# Fitting a minibinder to a surface of rings and charges

A protein surface that mixes aromatic rings with charged side chains poses two problems: a binder must cover the greasy parts without stranding the charges away from water or a partner. Our site is such a surface, on a glycosyltransferase 2-like domain-containing protein from Paenibacillus larvae.

Target sequence: MKYVYGFFYRNSLDLLRLALNSIKPCWNHTVIIDNTPDLALRGESFPQGVQILEPPVPLTFTQSMNYLIRVGEEREADAVIFMHNDVELHPGTIEAYLSALENLVHSDKNWGVLLAHGFLLAAMRMEAVKKIGLWDTVWPDIFSDYDYCQRIHIAGYDIVDTYLPLTHHNGGSNTIKKDPSCFH

Starting minibinder, with 69 residues and three helices: MELTDEQVQEIVLRFVFGESELSLDELMDILSDTLSRQLELFGFTDEESKKEYKKFFREVFGFAKKLRQ

Modelled complex:
Amino acid sequence: MKYVYGFFYRNSLDLLRLALNSIKPCWNHTVIIDNTPDLALRGESFPQGVQILEPPVPLTFTQSMNYLIRVGEEREADAVIFMHNDVELHPGTIEAYLSALENLVHSDKNWGVLLAHGFLLAAMRMEAVKKIGLWDTVWPDIFSDYDYCQRIHIAGYDIVDTYLPLTHHNGGSNTIKKDPSCFH
Amino acid sequence: MELTDEQVQEIVLRFVFGESELSLDELMDILSDTLSRQLELFGFTDEESKKEYKKFFREVFGFAKKLRQ
Repeated sequence: MKYVYGFFYRNSLDLLRLALNSIKPCWNHTVIIDNTPDLALRGESFPQGVQILEPPVPLTFTQSMNYLIRVGEEREADAVIFMHNDVELHPGTIEAYLSALENLVHSDKNWGVLLAHGFLLAAMRMEAVKKIGLWDTVWPDIFSDYDYCQRIHIAGYDIVDTYLPLTHHNGGSNTIKKDPSCFH
Repeated sequence: MELTDEQVQEIVLRFVFGESELSLDELMDILSDTLSRQLELFGFTDEESKKEYKKFFREVFGFAKKLRQ
């Protein structure tokens, strides 16, 4: 299967590195959207295959998701995967998640989204994105995932949650805790 | 009344964070046309889809406010 694996970066580089280390098989499929105003990731090194994308201005969460979807479309991906950069997968989780995704992509099931603990880790079926449209930018940060998933549900697609083991560091919201101006 | 995206965001966030005196029913009355219009922009034009979408977001906003208390 073809896929893109995406992260949205504002701060907390140490957490991003833990997240990347937990998805080693995916590094050749991985893009990081650098949403810092000074393009701070230019001075950093990352594992081979990981690509840094530099939007002309910092994007909202929803704009970043739509940018990631565009990357998936350009690469003719079957699925676009998003993970929060304050999430670290437990050993074996990435293999199990990719196996579950591979099975759905090659199945006759009408799936739209594959999750691990909600949108902490989520794969969107590109066929479904094309049918129901992008994420609604009226919701720049919170509720945008609820909107997308509800539209998926109304259109008749299945939403599957694997509940595979992961750590969500410090109870989440690390980007906002470190810099509240990142919240729109 | 037609609300801007910024007005929608402000009204919802103030409700969720306990900075609003609106009831959930009053919030949904204010947002009803906006939620219908947003759903229509994504190609869902039937009244049953709009009703289901609004019912879902009513539950989401109520739950989000409860978590902040």

Every structure and every effect on binding described here comes from computation, not experiment. Each variant makes substitutions in the parent, the best binder so far, and is compared with it.

## 1. What does Gln38 to Lys do?

Prediction: The modelled interface improves greatly. On binder helix 2, Gln38 hydrogen-bonds to target Asp136. Lysine makes this a salt bridge and also rests against target Val138, so its positive tip and long hydrocarbon stem probably both help. This variant becomes the parent.

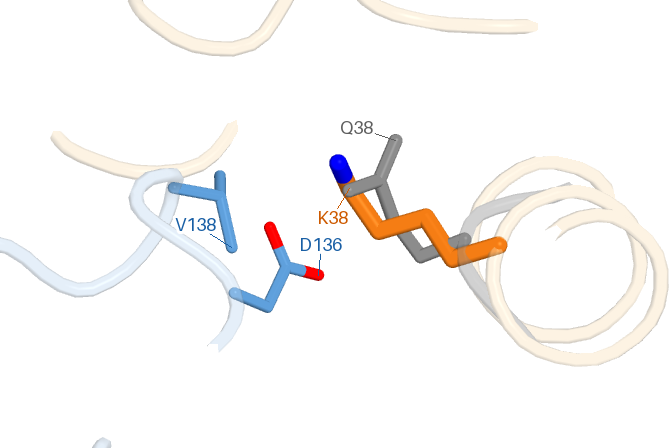
Gln38 to Lys beside target Asp136 and Val138, with the old side chain gray, the new one orange and target residues blue. In every panel, a dashed line is a polar contact in that particular model; a bond that most other predictions lack is treated as absent in the text.

## 2. What about Val8 to Gln with Phe57 to Leu?

Prediction: A large predicted loss. Gln8 keeps valine's contact with target Trp139 but loses Val138, while Leu57 no longer reaches target Asp147. Binder Gln9 also loses its hydrogen bond to the Val138 backbone. Either substitution could be responsible.

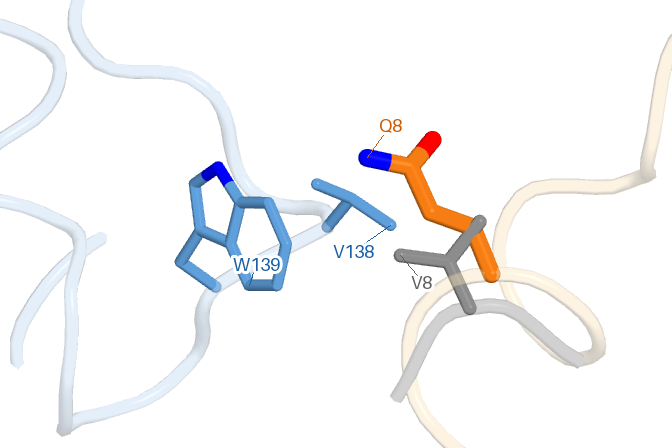
Val8 to Gln beside target Val138 and Trp139.

## 3. How do Asp5 to Tyr and Leu39 to Arg fare?

Prediction: Predicted affinity falls sharply, and no reliable binding arrangement emerges. In the parent, Asp5 touches target Val138 and Leu39 lies against target Arg151. Two neighboring arginines may repel, though the tyrosine could also contribute.

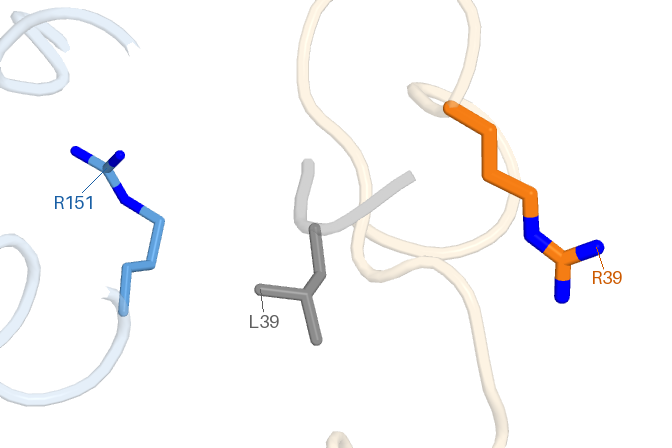
Leu39 to Arg near target Arg151, overlaid on the parent's pose.

## 4. What follows from Val12 to Trp, Leu13 to Met and Phe42 to Asn?

Prediction: The modelled interface deteriorates badly, leaving the binder's placement uncertain. The parent's Val12 sits against target Trp139 and Phe143, Leu13 against Ile142, and Phe42 against Asp136 and Arg151. Tryptophan may crowd the first site, while asparagine offers less surface at the last.

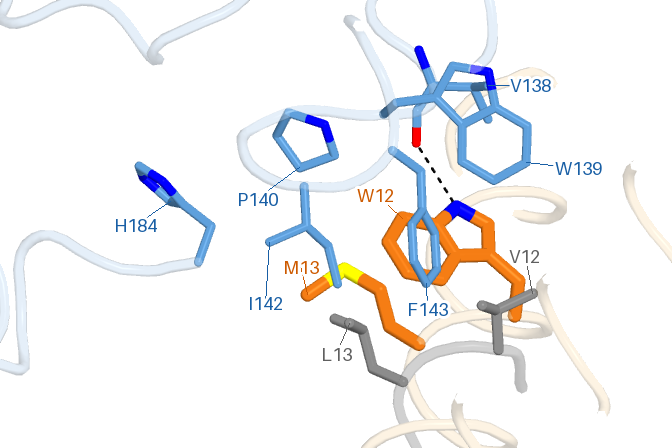
Val12 to Trp and Leu13 to Met near target Trp139, Ile142 and Phe143.

## 5. What does Phe56 to Glu do alone?

Prediction: Predicted affinity drops steeply, with no dependable pose. On binder helix 3, Phe56 lies against target Tyr146 and Gln150. Glutamate probably sacrifices that packing and introduces a charge that is costly to shield from water.

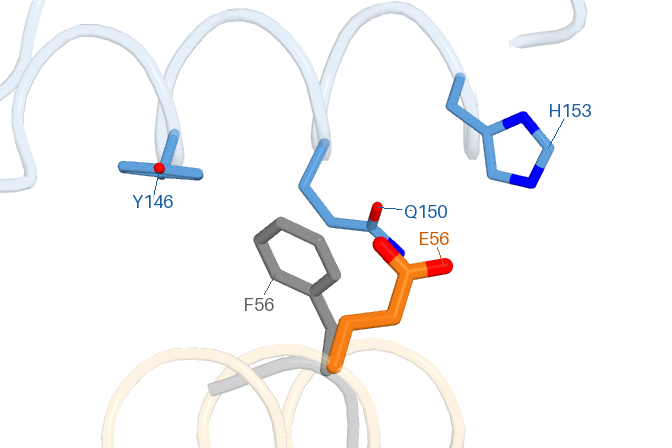
Phe56 to Glu near target Tyr146, Gln150 and His153, overlaid on the parent's pose.

## 6. What about Leu39 to Val, Phe44 to Tyr and Glu52 to Lys?

Prediction: A large predicted loss, without a trustworthy complex. The binder's loop residue Phe44 nestles among target Ile132, Arg151, Ile154 and Ala155, where a hydroxyl may fit poorly. Reversing binder Glu52's charge could disrupt its hydrogen bond to target His153, and valine may fall short of Arg151.

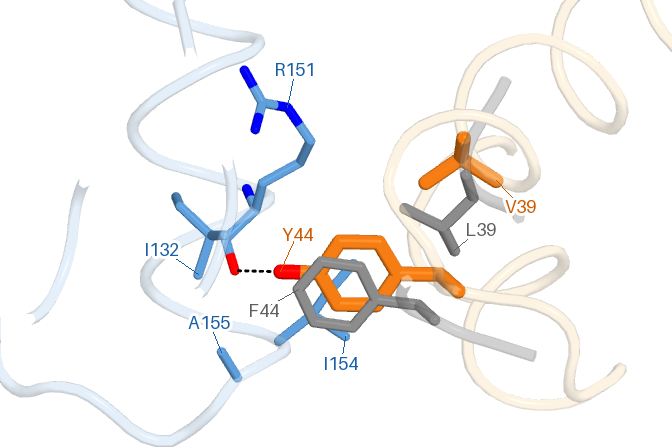
Phe44 to Tyr and Leu39 to Val near target Ile132, Arg151, Ile154 and Ala155.

## 7. How do Phe17 to Tyr, Lys38 to Gln and Phe61 to Ser fare?

Prediction: The modelled interface deteriorates severely, and the pose is uncertain. Binder Phe17 only grazes target Phe183. The likelier causes are giving up the salt bridge to target Asp136 and removing Phe61's ring from target Trp139 and Phe143.

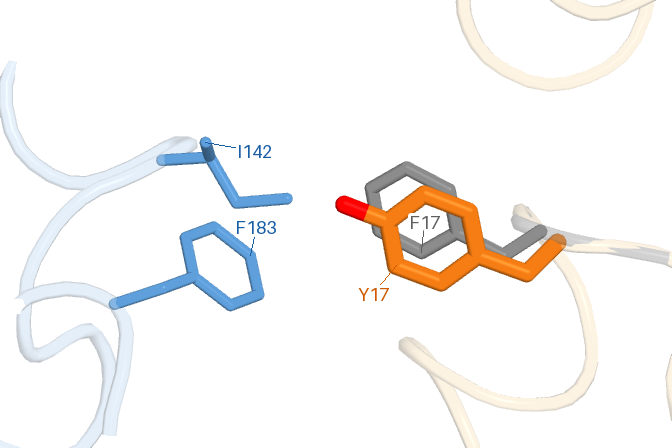
Phe17 to Tyr near target Ile142 and Phe183, overlaid on the parent's pose.

## 8. What happens with Leu39 to Lys and Phe57 to Leu?

Prediction: Predicted affinity falls far below the parent's, and the binder cannot be placed reliably. Lysine would bring positive charge beside target Arg151, while leucine removes the ring that meets target Asp147. Their effects cannot be separated here.

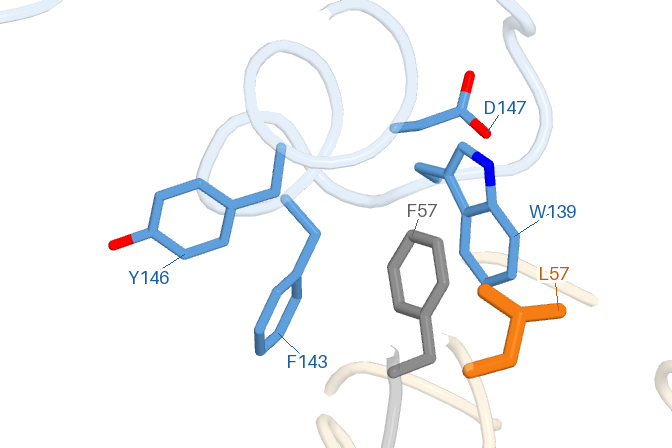
Phe57 to Leu near target Trp139, Phe143, Tyr146 and Asp147.

## 9. What does Leu67 to Lys do?

Prediction: Predicted affinity is essentially unchanged. Neither side chain makes lasting contact with the target, which probably explains why this helix 3 position accepts a charge. Binder Phe57 regains a contact with target Tyr146, but the parent stays.

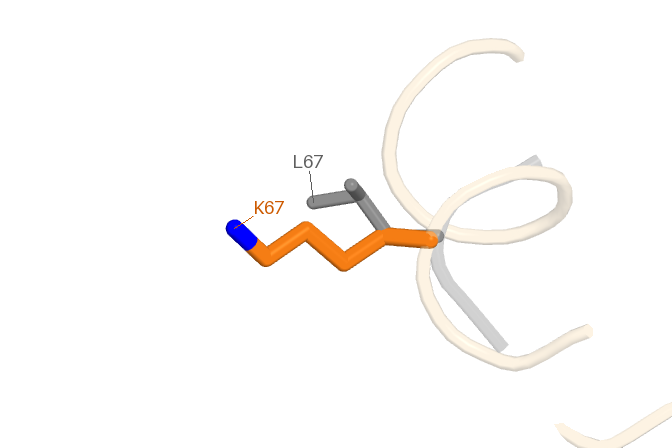
Leu67 to Lys, with no target residue near enough to draw.

## 10. What about Lys38 to Arg with Phe56 to Ile?

Prediction: The modelled interface holds about level. Arginine preserves the salt bridge to target Asp136 and the contact with Val138. Ile56 keeps target Gln150 but loses Tyr146. New contacts elsewhere, including binder Leu35 against target Trp139, may compensate. Neither substitution is carried forward.

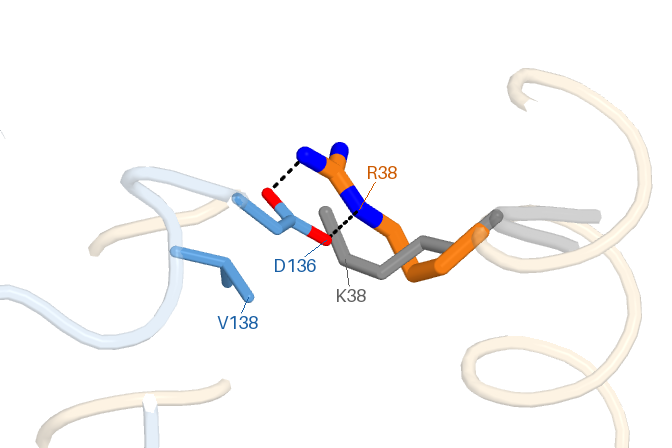
Lys38 to Arg beside target Asp136 and Val138.

## 11. What follows from Lys38 to Glu, Phe42 to Leu and Phe57 to Trp?

Prediction: A heavy predicted loss, with no convincing pose. Glutamate would face target Asp136 with a like charge, probably turning attraction into repulsion. Leucine may also cover target Arg151 less well, and tryptophan may be too bulky beside target Asp147.

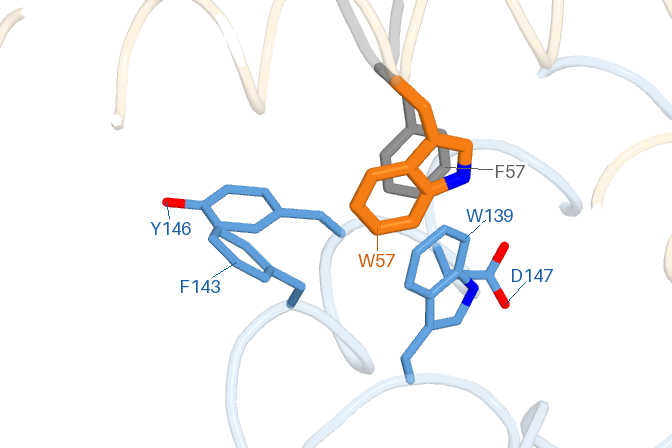
Phe57 to Trp near target Trp139, Phe143, Tyr146 and Asp147.

## 12. How do Asp5 to Tyr and Glu52 to Asn fare?

Prediction: Predicted affinity falls sharply, and the arrangement is uncertain. Asparagine may be too short to keep Glu52's hydrogen bond to target His153. Tyrosine at binder position 5, beside target Val138, again accompanies a loss but is not tested alone.

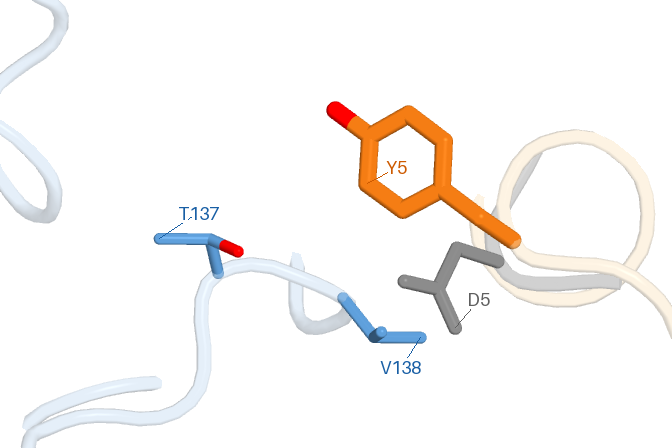
Asp5 to Tyr near target Thr137 and Val138.

## 13. What about Leu39 to Ala, Tyr53 to Met and Phe57 to Tyr?

Prediction: The modelled interface deteriorates greatly. Methionine cannot reproduce Tyr53's hydrogen bond to target Asp147, and alanine offers little to target Arg151. Those changes may explain the loss, but without a reliable pose, Tyr57's role is unreadable.

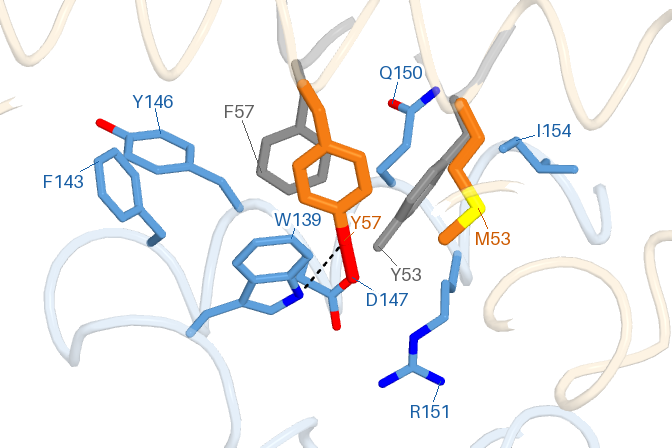
Tyr53 to Met and Phe57 to Tyr near target Trp139, Asp147 and Ile154.

## 14. What happens with Leu13 to Tyr, Leu39 to Ile and Glu52 to Gln?

Prediction: Predicted affinity falls. Tyr13 keeps target Ile142, reaches Pro140 and His184, and hydrogen-bonds to Asp141. Ile39 still meets target Arg151, but Gln52 loses the hydrogen bond to target His153. That loss may matter, and the added contacts do not rescue the variant.

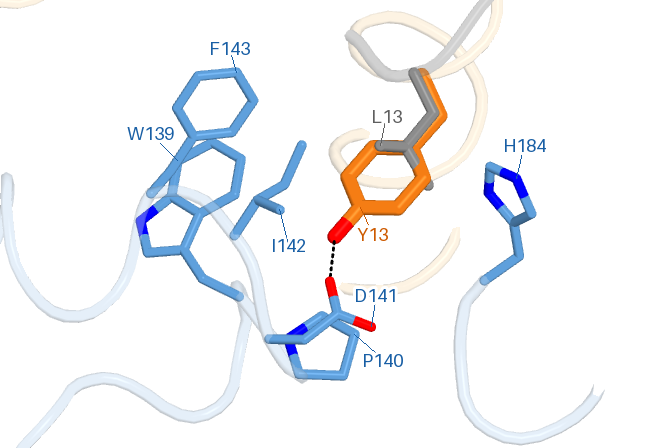
Leu13 to Tyr near target Pro140, Asp141, Ile142 and His184.

## 15. How do Gln9 to Arg, Phe57 to Tyr and Lys65 to Arg fare?

Prediction: The modelled interface improves. Phe57 simply rests against target Asp147, whereas Tyr57 lies against both Asp147 and Trp139 and hydrogen-bonds to each. Its hydroxyl suits this pair because it can donate to a carboxylate and accept from an indole NH.

Binder Arg9 keeps glutamine's bond to the target's Val138 backbone and adds contact with Trp139, while binder Arg65 has no lasting target contact. Tyr57 is a plausible contributor, though no substitution is isolated. All three enter the parent.

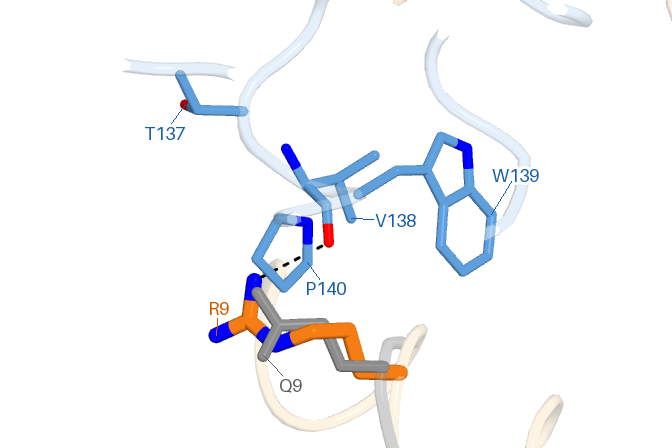
Gln9 to Arg beside target Thr137, Val138, Trp139 and Pro140.

## 16. What follows from Tyr53 to Asn, Phe56 to Asn and Phe61 to Ala?

Prediction: A large predicted loss, with the binder's placement in doubt. Helix 3 gives up rings that meet target Asp147 and Ile154, Tyr146 and Gln150, and Trp139 and Phe143, respectively. The smaller replacements probably cannot fill that space.

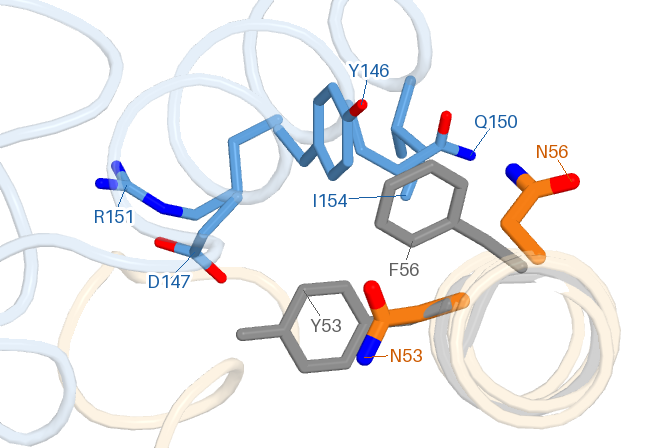
Tyr53 to Asn and Phe56 to Asn near target Tyr146, Asp147, Gln150 and Ile154, overlaid on the parent's pose.

## 17. What about Phe56 to Glu with Phe63 to Lys?

Prediction: Predicted affinity drops steeply, and the binder adopts a different pose. Glu56 touches target Ile142 instead of Tyr146 and Gln150, and Lys63 brushes target His184. Glutamate is the likely cause, since it produces a large loss alone in variant 5.

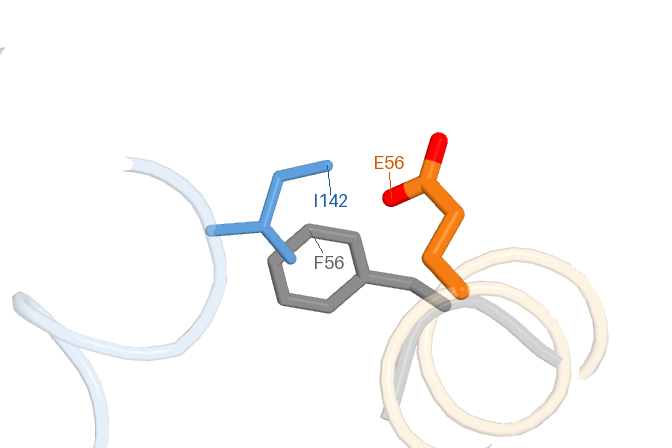
Phe56 to Glu near target Ile142, with the parent overlaid on the new pose.

## 18. What about Phe17 to Met with Phe63 to Lys?

Prediction: A predicted gain. Neither binder position holds a lasting target contact before or after, and binder Arg9 loses its contact with target Trp139, so the contacts do not explain the result. Both substitutions are kept.

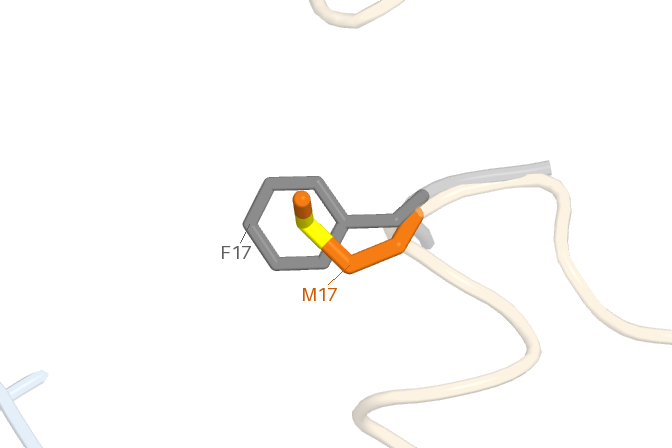
Phe17 to Met, with no target residue near enough to draw.

## The resulting design

Variant 18 is the best overall, with a confidently modelled interface and a large predicted gain over the start. It carries Gln9 to Arg, Phe17 to Met, Gln38 to Lys, Phe57 to Tyr, Phe63 to Lys and Lys65 to Arg.

Final sequence: MELTDEQVREIVLRFVMGESELSLDELMDILSDTLSRKLELFGFTDEESKKEYKKFYREVFGKARKLRQ

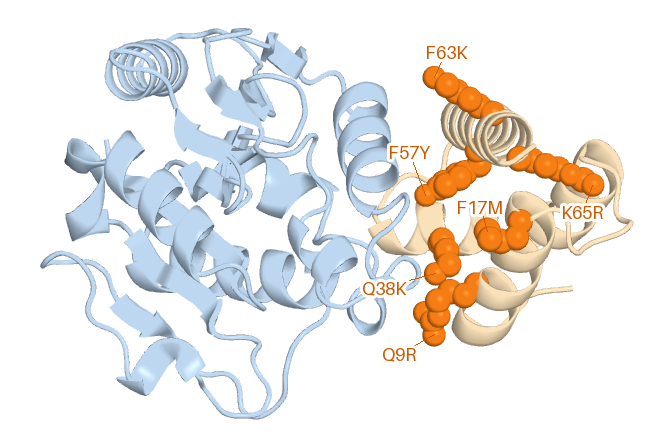
The final complex, with the target pale blue, the binder pale orange and side chains that differ from the start as orange spheres.

## What this target wants

The predictions favor a long, positive side chain at binder position 38, facing target Asp136. Lysine has the clearest support, and arginine makes the same salt bridge. They also favor hydrophobic bulk at binder position 56, against target Tyr146 and Gln150.

Other preferences rest on contacts and combined substitutions. The best model covers target Trp139 and Phe143 with binder Val8, Val12, Val60, Phe61 and Ala64, and surrounds target Arg151 with binder Leu39, Phe42 and Phe44. Hydrogen bonds complete the fit: binder Tyr53 and Tyr57 to target Asp147, binder Glu52 to target His153, and binder Arg9 to the target backbone at Thr137 and Val138.

The predictions argue most directly against glutamate at binder position 56. More tentatively, they disfavor negative charge at 38, positive charge at 39, bulky rings at 5 or 12, leucine at 57, and small or polar replacements for the rings at 42, 53 and 61.